Designing a minibinder for the ribonuclease P protein component from Bacteroidota

Target sequence: MERPLSAVPDQQFPKRERLTSKKKIEELFKKGSSVYLYPFRLQYLPGPPADDARPEVLFSVSKRYFKRAVDRNLIRRRLREAYRTSRAELLGGVPPAKLPACVAFVYTAKEPLAFDLLKKKLILVWQRMLLQEEPPKSSSK

Starting binder sequence: QDPFYEFFRQYSSPKAIEGEDLTPEYYKALHELEEAQEQLAAGEGESPAALRRRIARLRRRIASLRRRKVRLREEIRRENQ

All structures here were computed, and each effect came from comparing predicted interfaces rather than from measurement.

Design 1. The binder variant Q1N+Y5R may well bind the target less tightly than the starting design, the prediction suggested. Binder Tyr5 had rested against target Ser62 and Val106, while Gln1 only grazed target Arg76. A charged arginine may suit the greasy valine poorly, but the variant could not be placed reliably, so its contacts remained unknown.

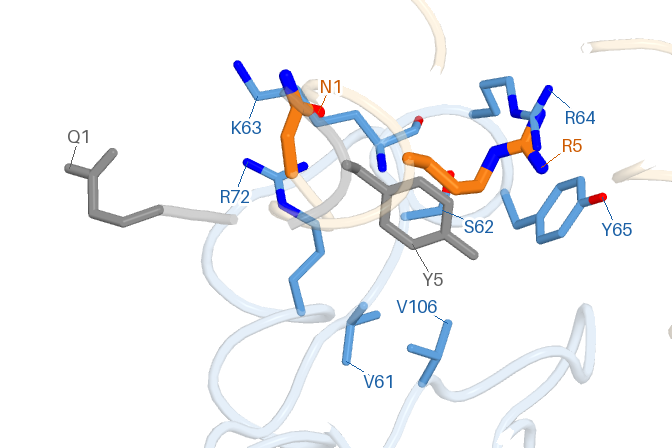
Q1N+Y5R laid onto the earlier pose near target Ser62, Arg64 and Val106, with old side chains gray, new ones orange and target residues blue. These views use one predicted model apiece and draw its polar contacts as dashes; the description keeps to bonds found in a majority of the models.

Design 2. Y5Q+F7Y was annotated as roughly neutral for predicted affinity. Binder Gln5 gave up target Val106 but kept Ser62 and hydrogen-bonded to Ser60. Binder Tyr7 retained target Glu26 and Phe29 while losing Ile25. The new polar contact may have offset the lost packing, and the starting design remained the current lead.

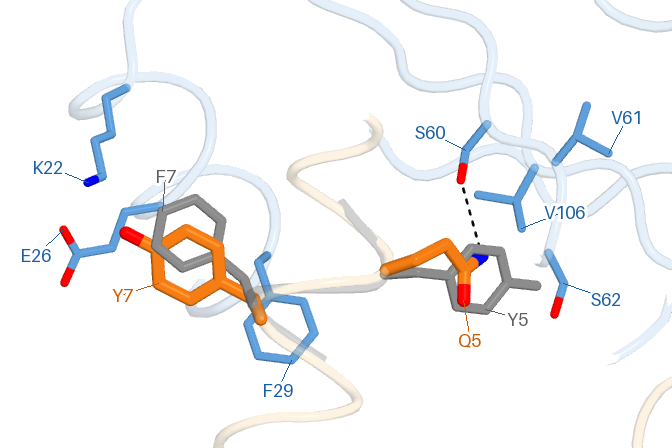
Y5Q+F7Y with target Glu26, Phe29, Ser60, Ser62 and Val106.

Design 3. As far as predicted binding went, P24L+Y27H was highly beneficial, and it became the current lead. In the binder's second helix, Pro24 had touched only target Thr108, whereas Leu24 also reached Tyr36. Binder His27 lay against that same ring, as Tyr27 had, and Glu20 now packed against it too. Fuller coverage of target Tyr36 plausibly helped, though neither replacement was tested alone.

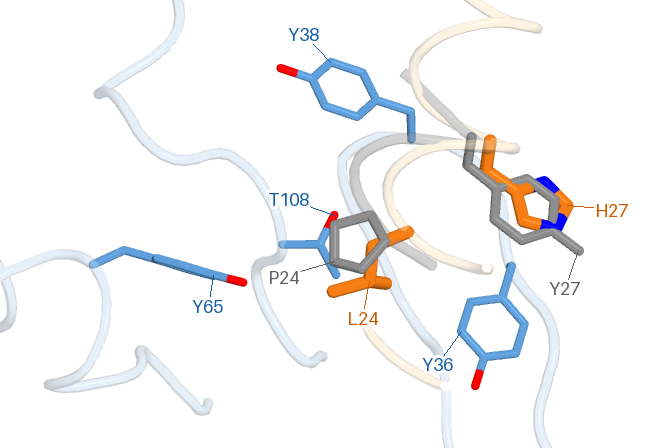
P24L+Y27H with target Tyr36, Tyr38 and Thr108.

Design 4. The model said D2N+E20M greatly weakened the interface with the current lead as reference. Binder Asp2, ahead of the first helix, had hydrogen-bonded to target Ser60 and the Val61 backbone. Binder Glu20 had formed a salt bridge with target Arg41 and a hydrogen bond with Tyr36. Losing two negative charges beside a basic target could be costly, but no dependable pose emerged to show how.

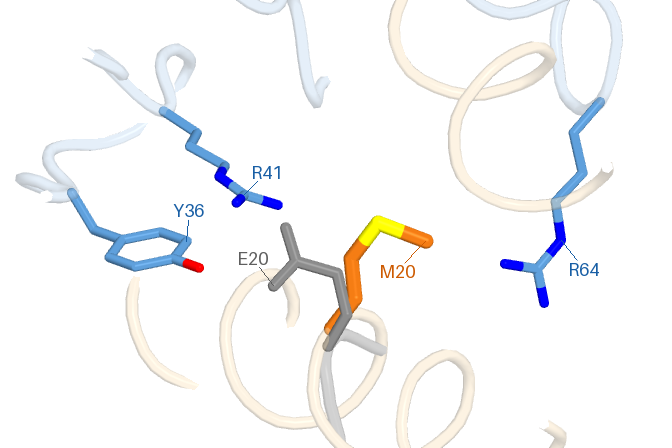
E20M laid onto the earlier pose beside target Tyr36, Arg41 and Arg64.

Design 5. By prediction, Q1H+E20H may well bind less tightly than the current lead. Binder Gln1 had hydrogen-bonded to target Arg72, whereas His1 merely brushed Lys63. Binder His20 traded the salt bridge with target Arg41 for a hydrogen bond and lost Tyr36. Either loss could have mattered.

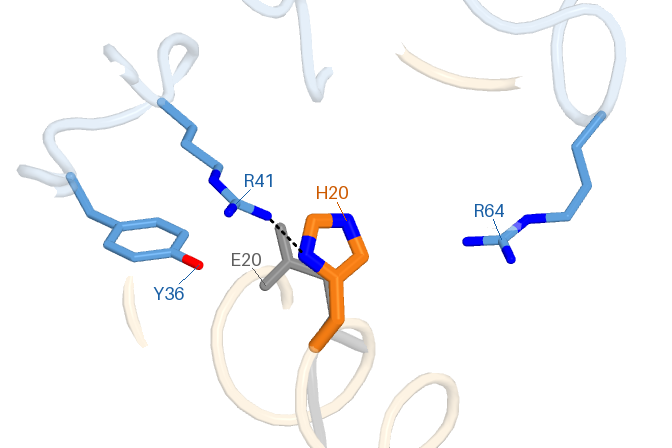
E20H with target Tyr36, Arg41 and Arg64.

Design 6. F4A+E20K was annotated as sharply reducing predicted affinity. Binder Phe4, in the first helix, had nestled among target Ile25, Phe29, Gln43, Ala104 and Val106, and the small alanine hardly reached the surface. Binder Lys20 found no lasting partner, perhaps repelled by target Arg41. The binder also moved, and its Asp2 lost both hydrogen bonds.

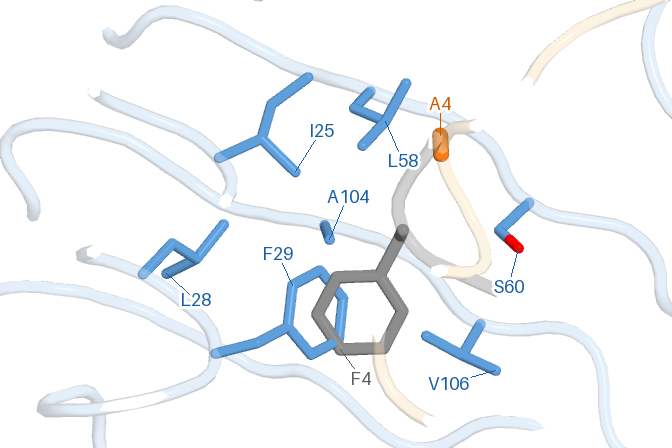
F4A with target Ile25, Phe29, Ser60, Ala104 and Val106.

Design 7. For predicted binding, D2T+K28V was strongly detrimental relative to the current lead. It replaced both the hydrogen-bonding Asp2 and the binder's Lys28, whose long side chain had lain against target Tyr38. Threonine and valine branch close to the backbone and tend to be less comfortable in helices, which might matter at position 28. With the variant's placement uncertain, the cause stayed open.

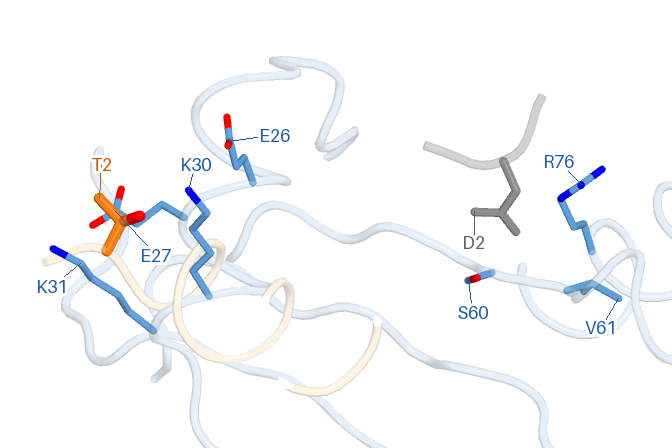
D2T laid onto the earlier pose, with target Ser60, Val61 and Arg76.

Design 8. The model indicated that F8I+H31G weakened the interface. Binder Phe8 had packed against target Phe29, and His31 had touched target Tyr38 and hydrogen-bonded to Lys121. Neither new residue held a contact, and the binder settled differently. Removing a ring from each of the two contacting helices probably cost useful packing.

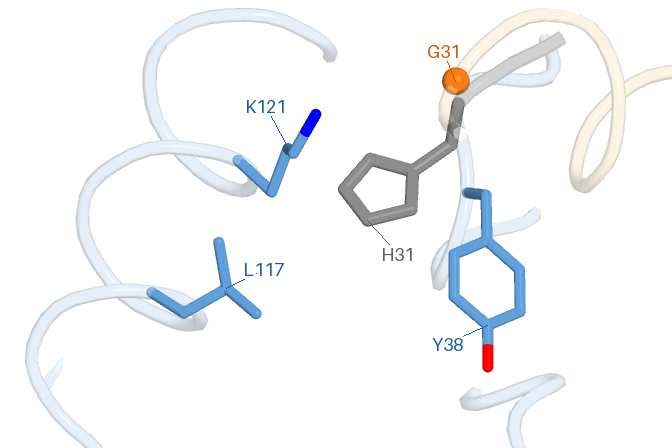
H31G with target Tyr38, Leu117 and Lys121.

Design 9. The E6D+G19L variant was predicted to bind more tightly than the current lead, and took its place. Neither position held a steady contact with the target before or after, although binder Tyr5 gained packing against target Arg64. Leucine favors a helix more than glycine does and might have steadied the second helix, but the contacts did not explain the gain.

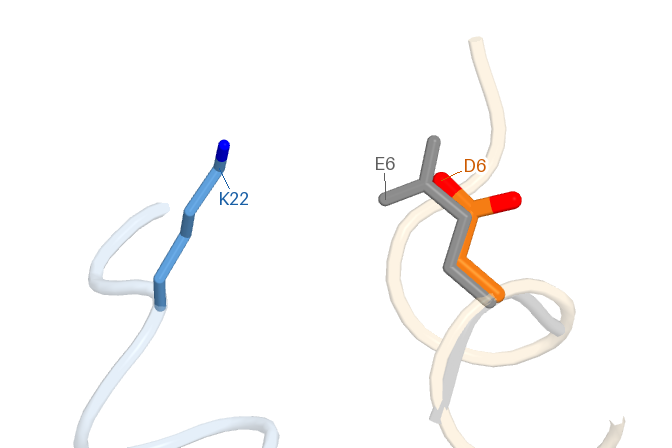
E6D with target Lys22.

Design 10. E20M+L24D was annotated as lowering predicted affinity against the new lead. Binder Met20 only skimmed target Arg41 and Arg64, with none of the glutamate's polar bonds. The short, charged Asp24 kept target Thr108 but no longer reached Tyr36. Both positions thus let go of that target ring, a plausible reason for the decline.

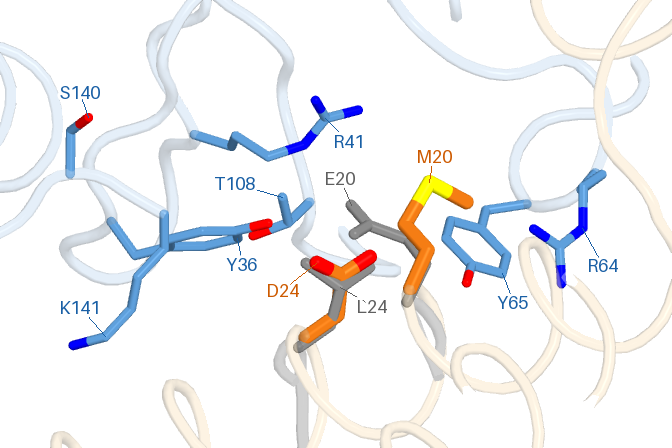
E20M+L24D with target Tyr36, Arg41, Arg64 and Thr108.

Design 11. Where predicted binding was concerned, E32D+V70A was about neutral, and the current lead stayed. Binder positions 32 and 70, in the second and third helices, had no persistent target contact in either form. The salt bridge from binder Glu25 to target Lys110 disappeared, apparently at little cost.

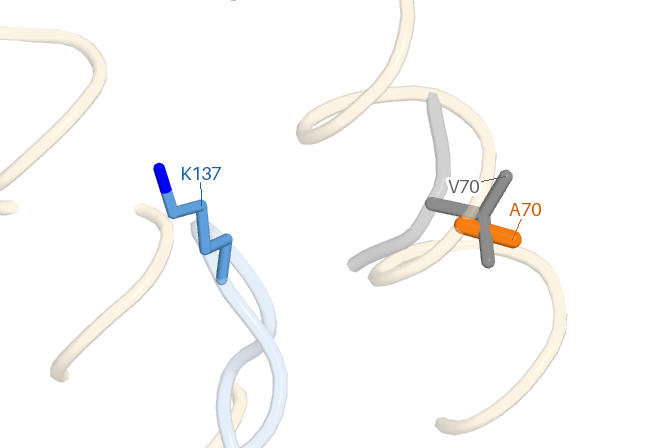
V70A with target Lys137.

Design 12. The model said Y11Q+S12L left the interface about as strong as the current lead's, so it was not adopted. Binder Tyr11 had hydrogen-bonded to target Glu26 and packed against Phe29 and Lys30, while Ser12 had just brushed Phe29. Neither replacement kept these contacts. However, the binder repositioned, its Asp2 pairing with target Arg76 and its Tyr5 meeting Phe29, which may have compensated.

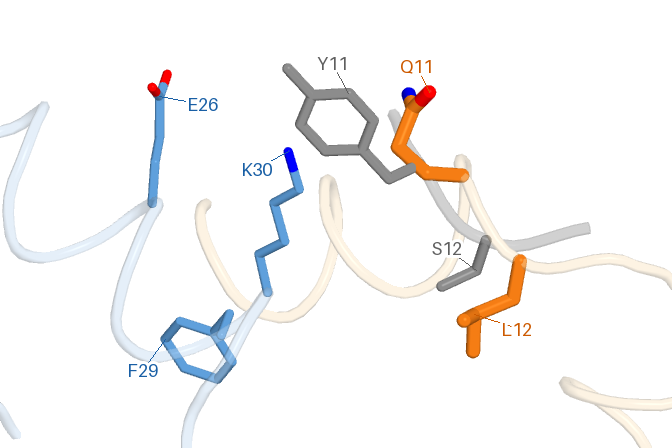
Y11Q+S12L with target Glu26, Phe29 and Lys30.

Design 13. On the prediction, E20Y+H31E may well bind as tightly as the current lead, which was retained. Binder Tyr20 lost the salt bridge and target Tyr36 but still packed against Arg41. Binder Glu31 exchanged the hydrogen bond to target Lys121 for one to the Tyr38 backbone and packed against Leu37 and Tyr38. The Arg41 salt bridge therefore seemed dispensable in this combination.

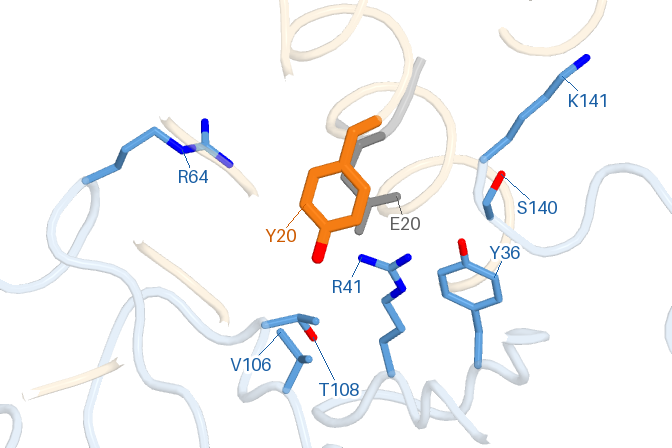
E20Y with target Tyr36, Arg41 and Arg64.

Design 14. L24Y+V70S was annotated as affinity-reducing in the prediction. Binder Tyr24 kept target Thr108 and added Tyr38, Ala109 and Lys110, but abandoned Tyr36. Position 70 still made no regular contact. Although that replacement could have affected the binder's fold, the result suggested that touching more target residues was no substitute for leucine's fit against Tyr36.

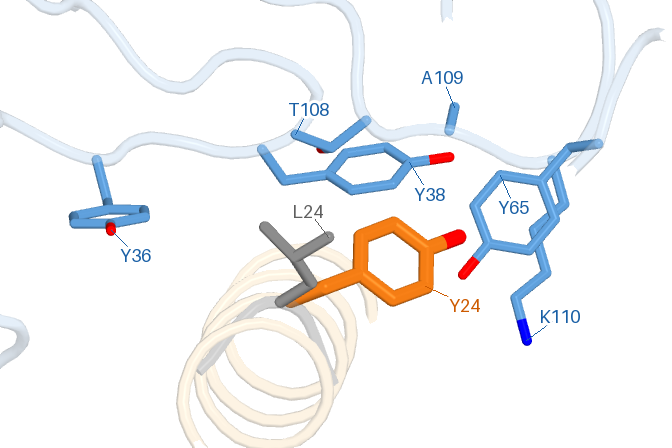
L24Y with target Tyr36, Tyr38, Thr108, Ala109 and Lys110.

Design 15. In terms of predicted binding, T23Y+H31V was severely detrimental. Binder Thr23 had sat against target Tyr36, and His31 had engaged Tyr38 and Lys121. A bulky tyrosine might crowd the first site, and valine's side chain cannot hydrogen-bond at the second. These remained guesses, since the model found no trustworthy arrangement.

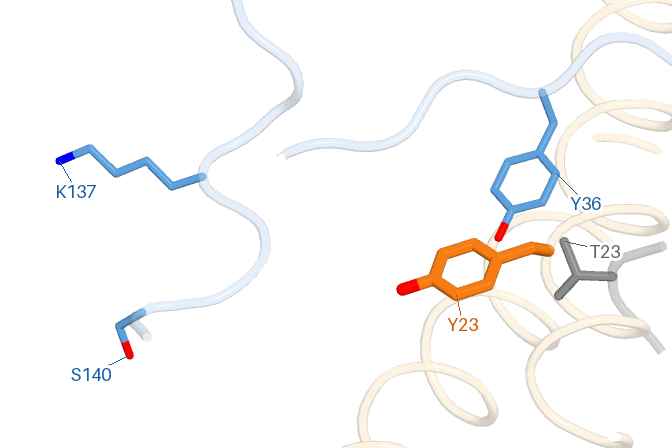
T23Y laid onto the earlier pose, with target Tyr36, Lys137 and Ser140.

Design 16. The model said F4V+L24R weakened the interface greatly compared with the current lead. Binder Val4 touched only target Ile25 and Leu58, giving up most of the phenylalanine's broad footprint. Binder Arg24 kept target Thr108 but lost Tyr36. The pose also changed, bringing binder Arg9 near the like-charged target Arg64. Hydrophobic packing had thinned on both helices, which probably contributed.

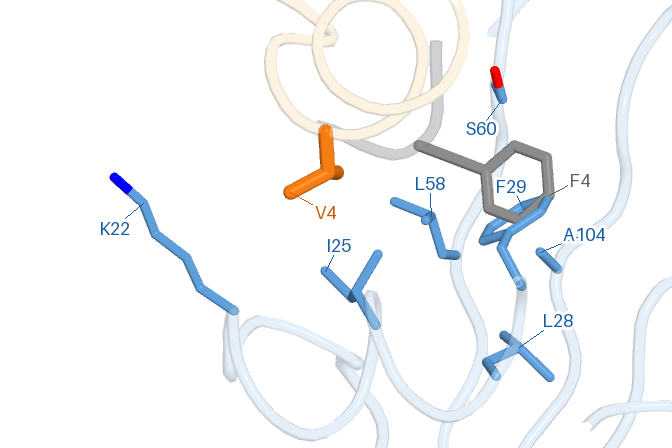
F4V with target Ile25, Phe29, Leu58 and Ala104.

The best design overall was design 9, carrying P24L+Y27H and E6D+G19L. It had a confidently modelled interface and was predicted to bind far better than the starting design.

Final binder sequence: QDPFYDFFRQYSSPKAIELEDLTLEYHKALHELEEAQEQLAAGEGESPAALRRRIARLRRRIASLRRRKVRLREEIRRENQ

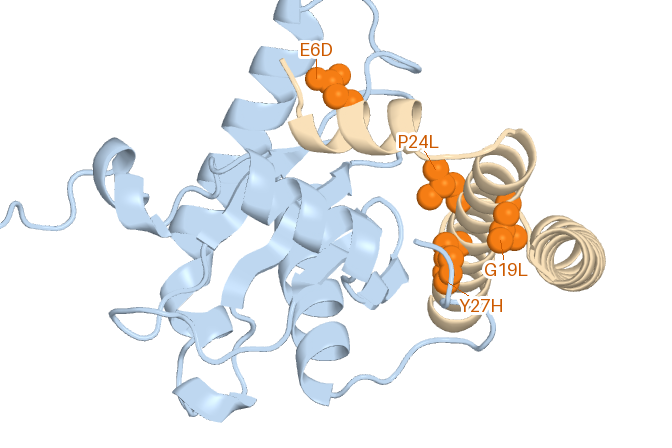
The whole final complex, with the target pale blue, the binder pale orange and side chains that differ from the start as orange spheres.

The predictions favored covering two patches of this target. On the first helix, they favored a large aromatic at binder position 4 against target Ile25, Phe29, Ala104 and Val106, with binder Phe7 and Phe8 alongside and Asp2 bonded to target Ser60 and Val61. On the second, they favored leucine at position 24 spanning target Tyr36 and Thr108, flanked by binder Thr23 and His27. Binder Glu20 and Asp21 complemented target Arg41 and Arg64, while binder Lys28 and His31 covered target Tyr38. Tyrosine at 20 with glutamate at 31 was tolerated, as was glutamine at 5 or 11 in the pairs tried.

Because replacements always came in pairs, the cautions are inferences. The predictions argued against shrinking binder Phe4, replacing Asp2, putting lysine at 20 or glycine or valine at 31, and choosing any side chain at 24 that lets go of target Tyr36.